A tyrosine on one helix of the hydrogenase maturation protease from a Desulfurococcaceae archaeon marked the site studied here. Beside it lay a patch of aliphatic side chains, bordered mostly by acidic residues. The starting design was a 68-residue minibinder that set two helices against this surface.

Target sequence: MHRLRCYLVDVIKSQEELKRKLVEFVGSGKPAIICLGSEFGGDDSVGLYIYEKLVAEGFENVVSCEDDLITCVYEVVSGGRPSTLIIIDAVDLGLTPGIIVTSYLEEVEESTTQISTHRLSLTAVVELLKEVAKYRFETVVIGIQIGRVGPDRGISDEVLRAADIVVHGLNGLREILRRGSISNPHT

Starting design: MKFTKKQRRLLELFEELAEEVIRKYLEKLEEVAGNEEARRKVIEKFRRLLEVTPEIFEKLIERFEEEQ

This is the structural model for those sequences.
């Protein structure tokens, strides 16, 4: 018996809600975080902002990608073999700027064709690398709805607040996974 | 070796993705002209792409052979 999935975008309103969703996606597995972004300014640089915050807080499983998604994703999956890729990206879904959405990558595929003419299709890269990898992994997107782009605009207050929620949610996930690892120390 | 429909699609994706990354690096080289440190960083990233790309291709072909 096969059941068709309803493709609903989950809107996230708080860091606690994001943490719960991320725990659901990752389970007891091993996440890696890929922050996508442009240095060009405006809200489109929010992923790089999040990357810098996570590195400053001592995350070791985070990378940033701008131009070469193929190499970036390949090195992550071949090196660390994470069970879950958590991809952080600026999105343009026509929502109010600063809204946070999360879902499996396949559930946002149709909107990625409108987000940027300068970004390779993330779904194509992930599809290709799933065939290359010798293990199974899931891909999750955390999207932040942007409102303004362009040089010398800075990141808007609503997008910065969203970014802080994402950072705090990821901190919460990291703390839960550390406790789980300590409780099962041996093999 | 005869490729299935799915395998041909994956090879086409690989080609399209590689072309786009190369195009991006060429554009970046033009943007950083006159800044030697920035230019060196762009060239180093391009060198890494050239090191990784054949490895991905080989793994795709190995996967296709396993599907025979």
């Amino acid at each position: 018996m096969h059941r068709l999935r309803c493709y609903l975008v989950d809107v996230i309103k708080s860091q606690e809600e994001l943490k719960r969703k991320l725990v659901e996606f990752v389970g007891s597995g091993k996440p890696a975080i890929i922050c996508l972004g442009s240095e060009f300014g405006g809200d489109d640089s929010v992923g790089l902002y999040i990357y810098e915050k996570l590195v400053a807080e001592g995350f070791e499983n985070v990378v940033s990608c701008e131009d070469d998604l193929i190499t970036c994703v390949y090195e992550v999956v071949s090196g660390g073999r994470p069970s879950t890729l958590i991809i952080i990206d600026a999105v343009d879904l026509g929502l109010t700027p600063g809204i946070i959405v999360t879902s499996y990558l396949e559930e946002v595929e149709e909107s990625t064709t409108q987000i940027s003419t300068h970004r390779l299709s993330l779904t194509a890269v992930v599809e290709l690398l799933k065939e290359v990898a010798k293990y199974r992994f899931e891909t999750v997107v955390i999207g932040i709805q942007i409102g303004r782009v362009g040089p010398d605009r800075g990141i808007s207050d609503e997008v910065l607040r969203a970014a802080d929620i994402v950072v705090h949610g990821l901190n919460g996930l990291r703390e839960i996974l550390r406790r789980g690892s300590i409780s099962n120390p041996h093999t | 070796m005869k490729f299935t429909k799915k395998q041909r699609r994956l090879l086409e994706l690989f080609e399209e993705l590689a072309e786009e990354v190369i195009r991006k690096y060429l554009e970046k080289l033009e943007e950083v002209a006159g800044n030697e440190e920035a230019r060196r960083k762009v060239i180093e990233k391009f060198r890494r792409l050239l090191e990784v790309t054949p490895e991905i291709f080989e793994k795709l072909i190995e996967r296709f052979e396993e599907e025979q």

All structures and binding outcomes were computed predictions, with no affinity measurements behind them.

The binder's first helix placed Phe14 against target Leu128, and Leu17 against target Ile70, Leu120, Ala124 and Val125. Its second helix surrounded target Tyr74 with Val52, Glu55, Ile56 and Lys59. Around the edge, binder Lys6, Arg9, Lys28 and Arg48 formed salt bridges with acidic target residues. Each mutant was made from the best design so far and compared with it, and all mutations were in the binder.

Phe3Leu gave higher predicted affinity. Position 3 lay in a loop at the binder's N-terminus, where neither the aromatic ring nor the smaller leucine made steady contact with the target. The contacts therefore did not explain the gain. This mutant became the best design so far.

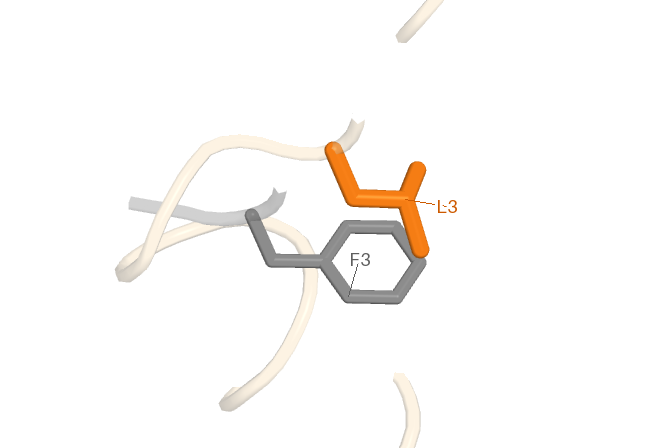
Phe3Leu, with no target residue near enough to draw; close-ups show the old side chain in gray, the new one in orange and target residues in blue. Only one of the repeated predictions is pictured each time, with dashes for its possible hydrogen bonds; the text follows the consensus of the predictions, so the two can differ.

Leu29Phe came out far behind in the prediction. Neither side chain at this first-helix position held a contact with the target. Elsewhere, binder Val21 lost its packing against target Asp68, while binder Lys45 gained a salt bridge to target Glu66. The bulkier ring may have disturbed how the binder's helices fitted together, and Leu29 was retained.

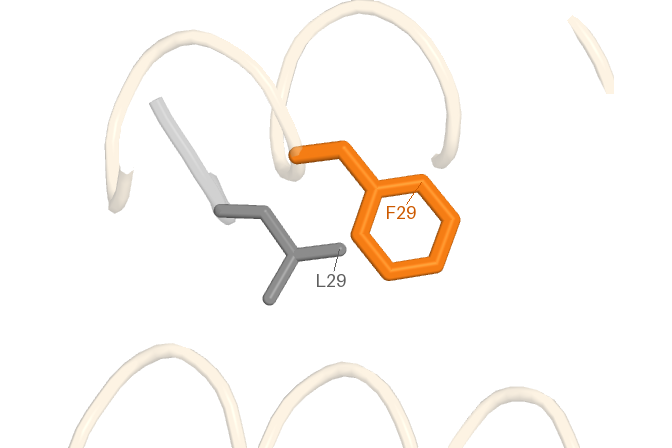
Leu29Phe, with no target residue close enough to be shown.

With Lys6Asn, Leu13Ile, Lys24Arg and Val52His together, predicted binding was much weaker, and the binder could not be placed reliably on the target. Binder Lys6 had paired with target Glu131, Leu13 had rested on target Ala124, and Lys24 had grazed the target's loops. Binder Val52 had lain against target Thr71 and Tyr74. Losing a charge pair or putting a larger, polar histidine into that packing could each be costly, but their effects were not separable.

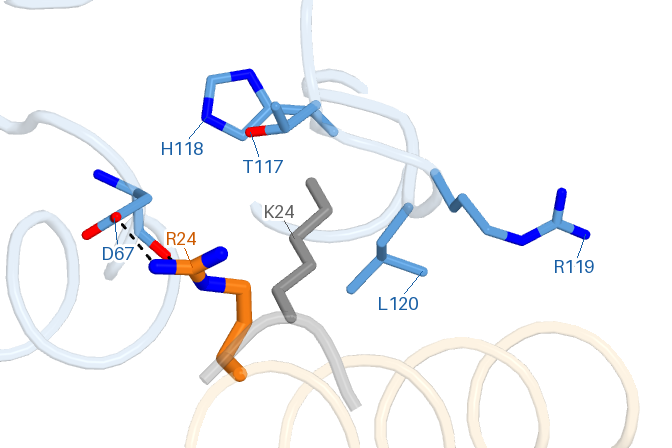
Lys24Arg beside target Asp67, His118, Arg119 and Leu120.

Val21Thr left predicted affinity about the same and was not adopted. In the first helix, valine had contacted target Asp68, Ile70 and Leu120, whereas the similarly shaped but more polar threonine kept only Asp68. Binder Glu20 also lost contact with target Leu120, and binder Tyr25 gained a hydrogen bond to target Asp68, which may have offset the lost packing.

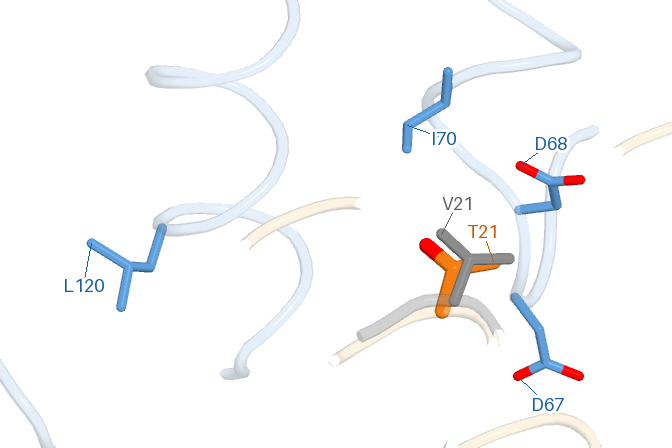
Val21Thr among target Asp67, Asp68, Ile70 and Leu120.

Arg63Lys made little difference to predicted binding. The second-helix arginine had formed a salt bridge with target Glu131, which the lysine only brushed. That bridge appeared to be dispensable, at least while a positive charge remained nearby. Arg63 stayed for the time being.

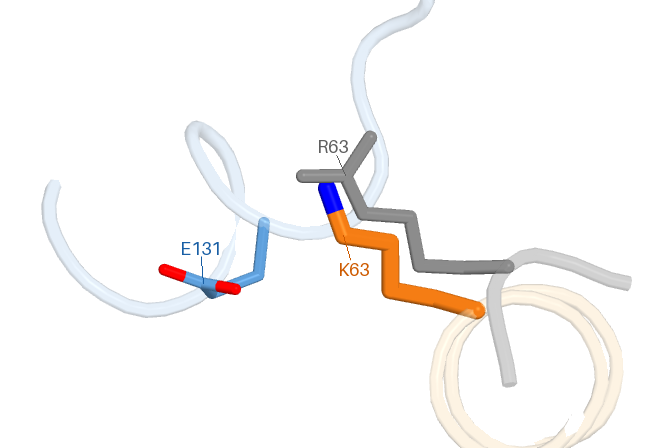
Arg63Lys next to target Glu131.

For Val52Ser, predicted affinity was far lower, and no dependable binding arrangement emerged. Valine had packed from the second helix onto target Thr71 and Tyr74. Serine is smaller and polar, and probably could not cover the threonine and the aromatic ring in the same way. As a lone mutation, it showed that the prediction depended heavily on position 52.

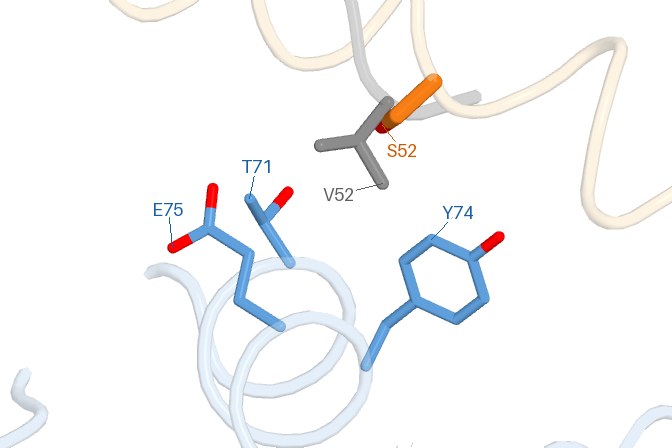
Val52Ser near target Thr71, Tyr74 and Glu75.

The mutant combining Glu20Asp, Leu60Arg, Glu62Asp and Arg63Lys fell far behind in the prediction, and its placement was uncertain. Binder Glu20 had leaned on target Leu120, Glu62 had just reached target Lys134, and Leu60 had covered target Leu128 and Val132. Arg63Lys had been tolerated alone. Introducing a charge against that hydrophobic pair was a plausible cause, although the two shortened acidic side chains could also have contributed.

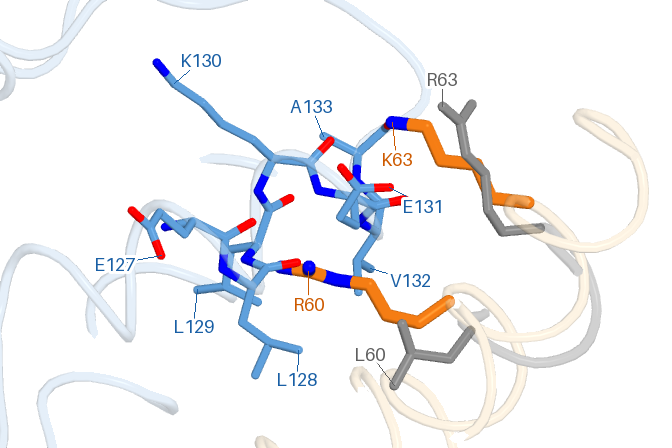
Leu60Arg and Arg63Lys, laid onto the earlier design's pose, near target Leu128, Glu131 and Val132.

Lys24Met weakened predicted binding. The first-helix lysine had only skimmed target Asp67, His118 and Arg119. Methionine packed on Asp67, and binder Lys45 gained a salt bridge to the same residue. However, binder Leu17 lost contact with target Ile70, and binder Val21 and Tyr25 with target Asp68. Removing a positive charge beside the acidic loop may have loosened this part of the helix.

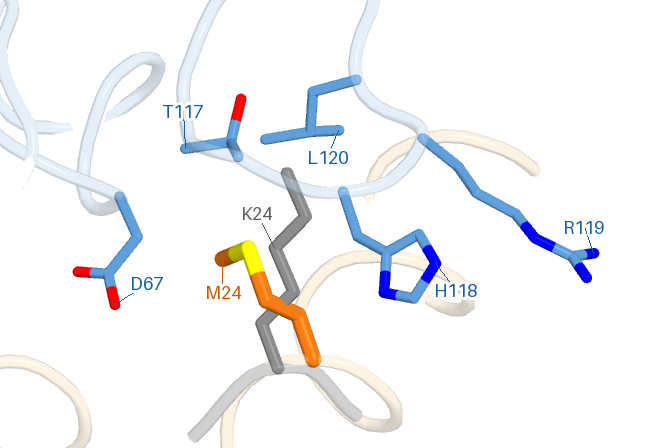
Lys24Met beside target Asp67, His118, Arg119 and Leu120.

Phe14Trp, Ala18Leu, Leu49Met and Glu55Gln together came out roughly level in the prediction and were not kept. Binder Trp14 still packed on target Leu128, and Leu18, like alanine, scarcely reached target Ile70. Binder Met49 settled against target Asp68, but Gln55 lost the glutamate's hydrogen bond and most of its contact with target Tyr74. Binder Leu17 and Leu60 also parted from target Leu120 and Leu128, respectively. The added bulk seemed to rearrange the packing without a net benefit.

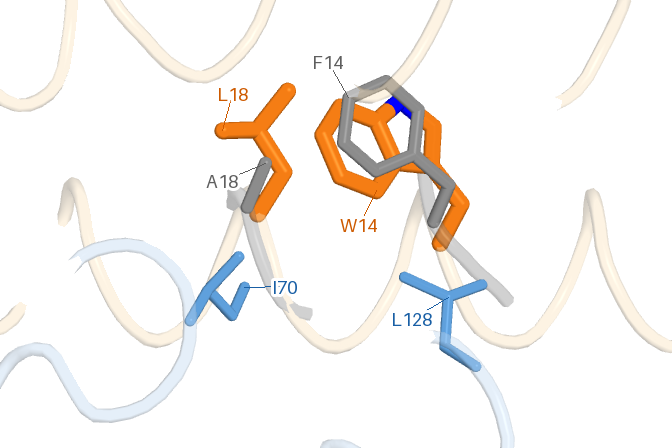
Phe14Trp and Ala18Leu with target Ile70 and Leu128.

Predicted binding was much weaker with Lys6Phe, Phe14Leu, Arg63Phe and Glu66Arg, and the model gave no trustworthy complex. Binder Lys6 and Arg63 had both paired with target Glu131, binder Glu66 with target Lys134, and binder Phe14 had packed on target Leu128. The mutations removed or reversed these complementary charges and shrank a hydrophobic side chain, so the loss could not be assigned to any one of them.

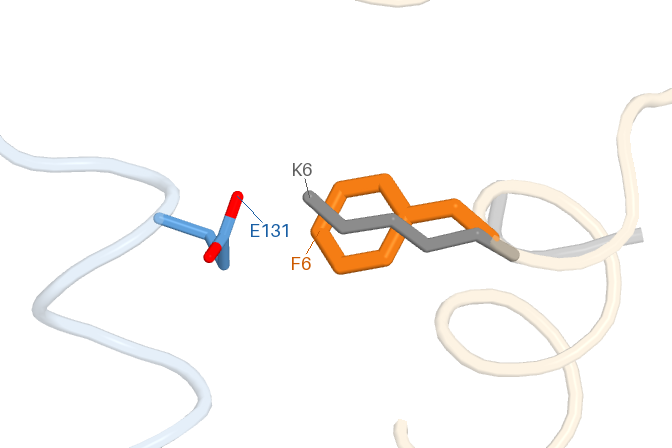
Lys6Phe, laid onto the earlier design's pose, beside target Glu131.

Tyr25Leu, Leu49Ile, Glu55Asp and Lys59Asp jointly gave far lower predicted affinity. Binder Leu25 lost the tyrosine's contact with target Asp68, while Ile49 packed on target Asp68 and Thr71. The hydrogen bond to target Tyr74 passed from binder position 55 to Asp59, which also kept the lysine's packing on target Tyr74 and Val132. Binder Lys45 and Ile56 gained contacts too, so the contacts alone explained the result poorly. Added negative charge facing an acidic target may have been unfavorable.

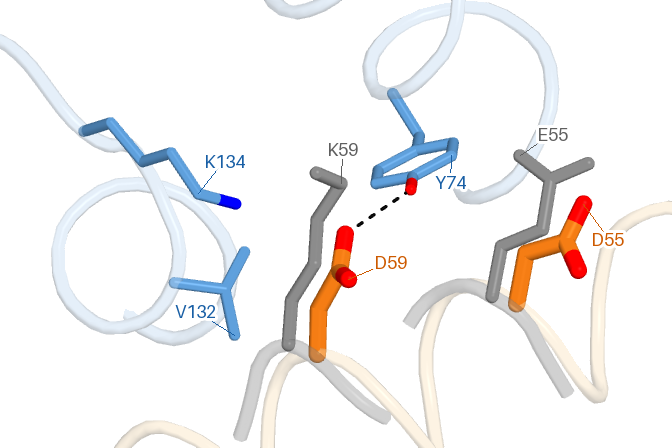
Lys59Asp and Glu55Asp near target Tyr74, Val132 and Lys134.

Lys24Asn came out behind in the prediction. The shorter, neutral asparagine made no lasting contact with the target, and a new salt bridge from binder Lys45 to target Glu66 did not make up the difference. Together with the methionine result, this suggested that the lysine's charge was useful near target Asp67 despite its light contact.

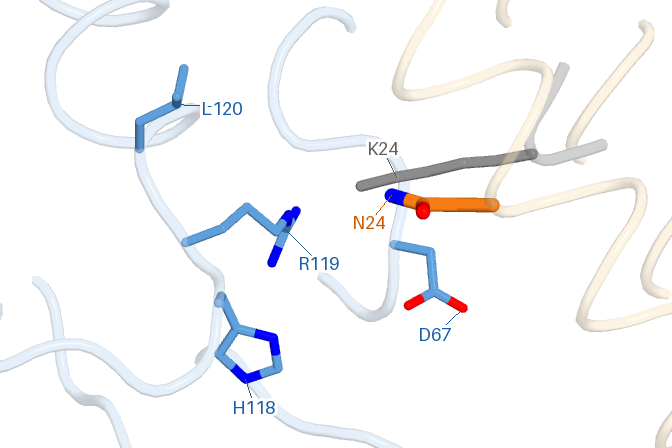
Lys24Asn near target Asp67, His118, Arg119 and Leu120.

With Ile22Glu, Leu49Phe, Glu55Leu and Arg63Lys, predicted binding was stronger. Binder position 22 remained out of contact. Phe49 packed on target Asp68, which leucine had only grazed, and Leu55 gave up the hydrogen bond to target Tyr74 but kept a nonpolar contact suited to its ring. Binder Lys63 now both packed and paired with target Glu131, and binder Tyr25 gained a hydrogen bond to target Asp68. Because Arg63Lys alone had been neutral, the gain probably involved the other mutations, though none was isolated. All four were carried forward in the new best design so far.

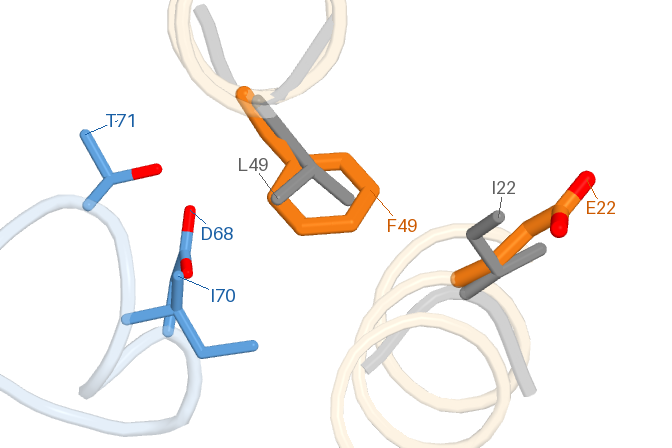
Leu49Phe and Ile22Glu with target Asp68, Ile70 and Thr71.

Leu10Ala, Ala18Asn, Tyr25Phe and Ile56Ala lowered predicted affinity sharply and left the binder's position unresolved. Binder Leu10 had packed on target Leu128 and Glu131, and Ile56 on target Tyr74 and Leu129, so the alanines probably left gaps under both helices. Binder Phe25 also lacked the hydroxyl for bonding to target Asp68, and Asn18 put a polar group near target Ile70. Any of these could have contributed.

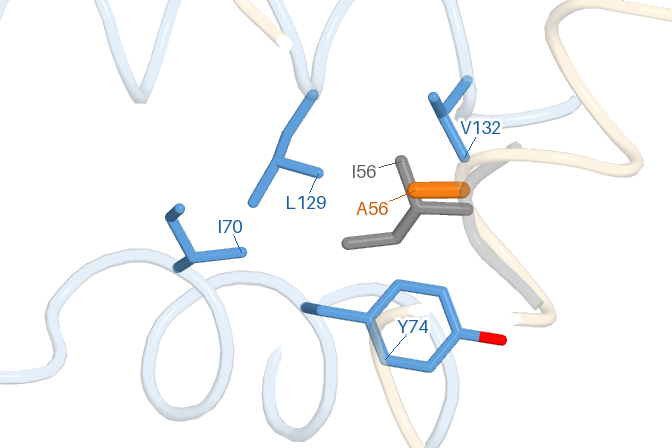
Ile56Ala, laid onto the earlier design's pose, among target Ile70, Tyr74, Leu129 and Val132.

Leu17Phe was far behind in predicted binding. Leucine had fitted among target Ile70, Leu120, Ala124 and Val125, and phenylalanine exchanged Ala124 for Leu69. Binder Phe14 reached target Ile70, and binder Lys63 bonded to the backbone of target Glu131. However, binder Val21 lost target Ile70 and Leu120, and binder Tyr25 lost its hydrogen bond. The ring was probably too large for this hollow and displaced the neighboring part of the first helix.

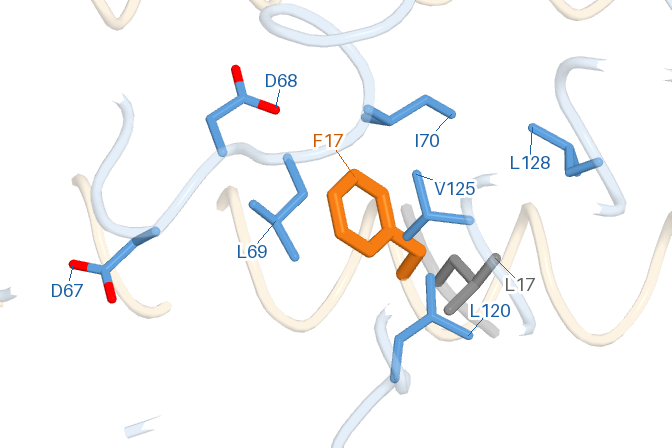
Leu17Phe surrounded by target Leu69, Ile70, Leu120, Val125 and Leu128.

The combination of Glu20Phe, Lys59Tyr, Leu60Met and Lys63Ala gave much weaker predicted binding, with no credible bound structure. Binder Glu20 had contacted target Leu120, Lys59 had stretched across target Tyr74 and Val132, and Leu60 had met target Leu128 and Val132. Binder Ala63 could no longer pair with target Glu131. Crowding and the loss of positive charge were both possible reasons, and the individual costs remained unknown.

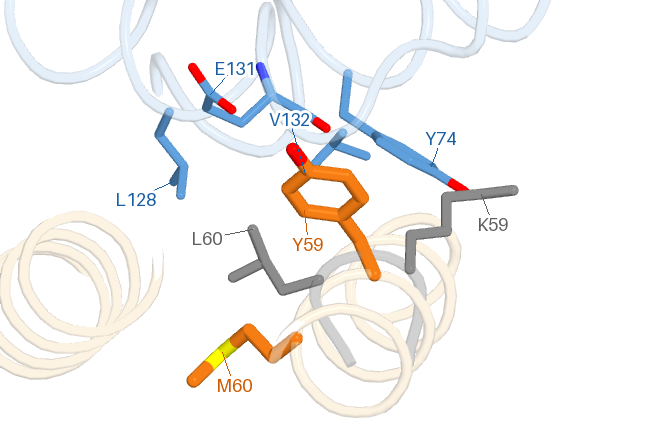
Lys59Tyr and Leu60Met, laid onto the earlier design's pose, with target Tyr74, Leu128, Glu131 and Val132.

Phe46Tyr left predicted affinity essentially unchanged and was not adopted. Neither ring at this second-helix position engaged the target steadily. Binder Arg9 lost its salt bridge to target Glu127 and binder Val21 its contact with target Leu120, but binder Glu67 no longer lay close to the like-charged target Glu131. These shifts may have been minor or may have cancelled.

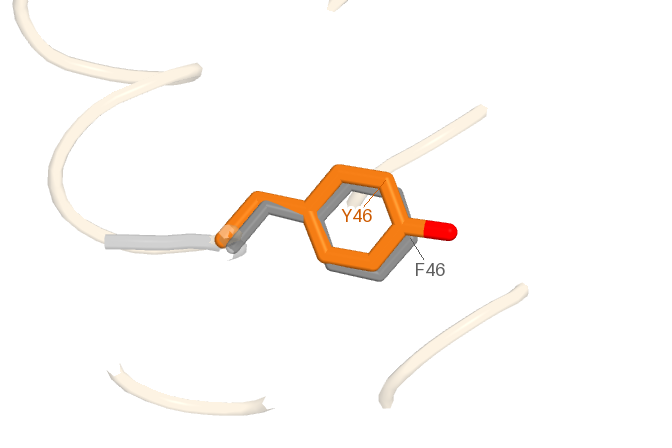
Phe46Tyr, with no target residue within drawing distance.

Arg9Ile, Ala18Arg, Glu20Tyr and Val21Ala together came out behind in the prediction. Binder Ile9 could not pair with target Glu127, and Arg18 only brushed target Ile70. Binder Tyr20 left target Leu120 to pack against and hydrogen-bond with target Asp67, while Ala21 kept only target Asp68. Binder Ile56 also lost target Leu129. The new polar contact apparently did not repay the combined losses.

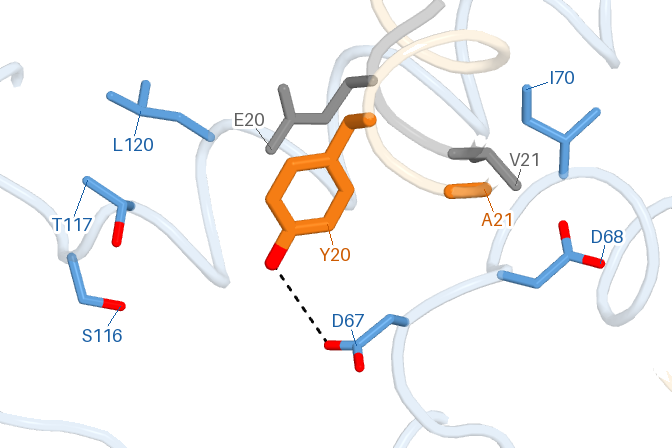
Glu20Tyr and Val21Ala near target Asp67, Asp68, Ile70 and Leu120.

The best design overall carried Phe3Leu, Ile22Glu, Leu49Phe, Glu55Leu and Arg63Lys. Its predicted affinity was far higher than that of the starting design, and its interface was modelled with confidence.

Final design: MKLTKKQRRLLELFEELAEEVERKYLEKLEEVAGNEEARRKVIEKFRRFLEVTPLIFEKLIEKFEEEQ

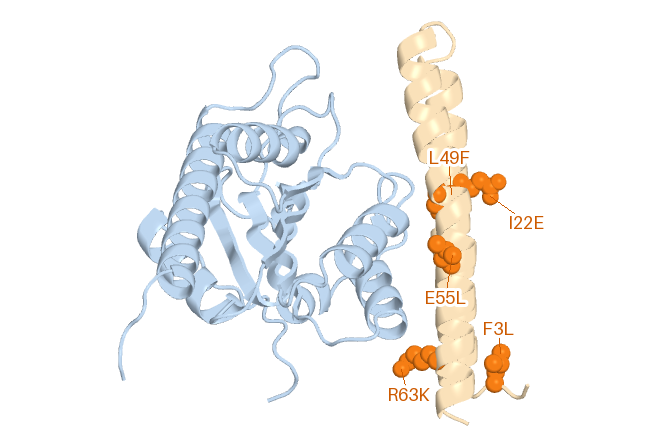
The final complex, with the target in pale blue, the binder in pale orange and side chains that differ from the start as orange spheres.

The predictions favored closely fitted nonpolar side chains over the target's hydrophobic patch. The clearest cases were binder Leu17, among target Ile70, Leu120, Ala124 and Val125, and binder Val52, against target Thr71 and Tyr74. Binder Leu10, Phe14, Ile56 and Leu60 covered the area around target Leu128, Leu129 and Val132, though they were varied only in groups. Target Tyr74 was well served by packing from binder Leu55, Ile56 and Lys59, without a hydrogen bond from position 55.

At the rim, the predictions favored lysine at binder position 24 near target Asp67 and accepted lysine or arginine at position 63 near target Glu131. The best design also set Tyr25 and Phe49 against target Asp68, offered Lys6, Arg9, Lys28 and Arg48 to the acidic border, and met target Lys134 with Glu62 and Glu66. The changes to avoid were phenylalanine at binder position 17 or 29, serine at 52 and neutral replacements at 24. On weaker evidence from combined mutants, the predictions also disfavored shrinking or charging the hydrophobic core and stripping positive charge from its edge.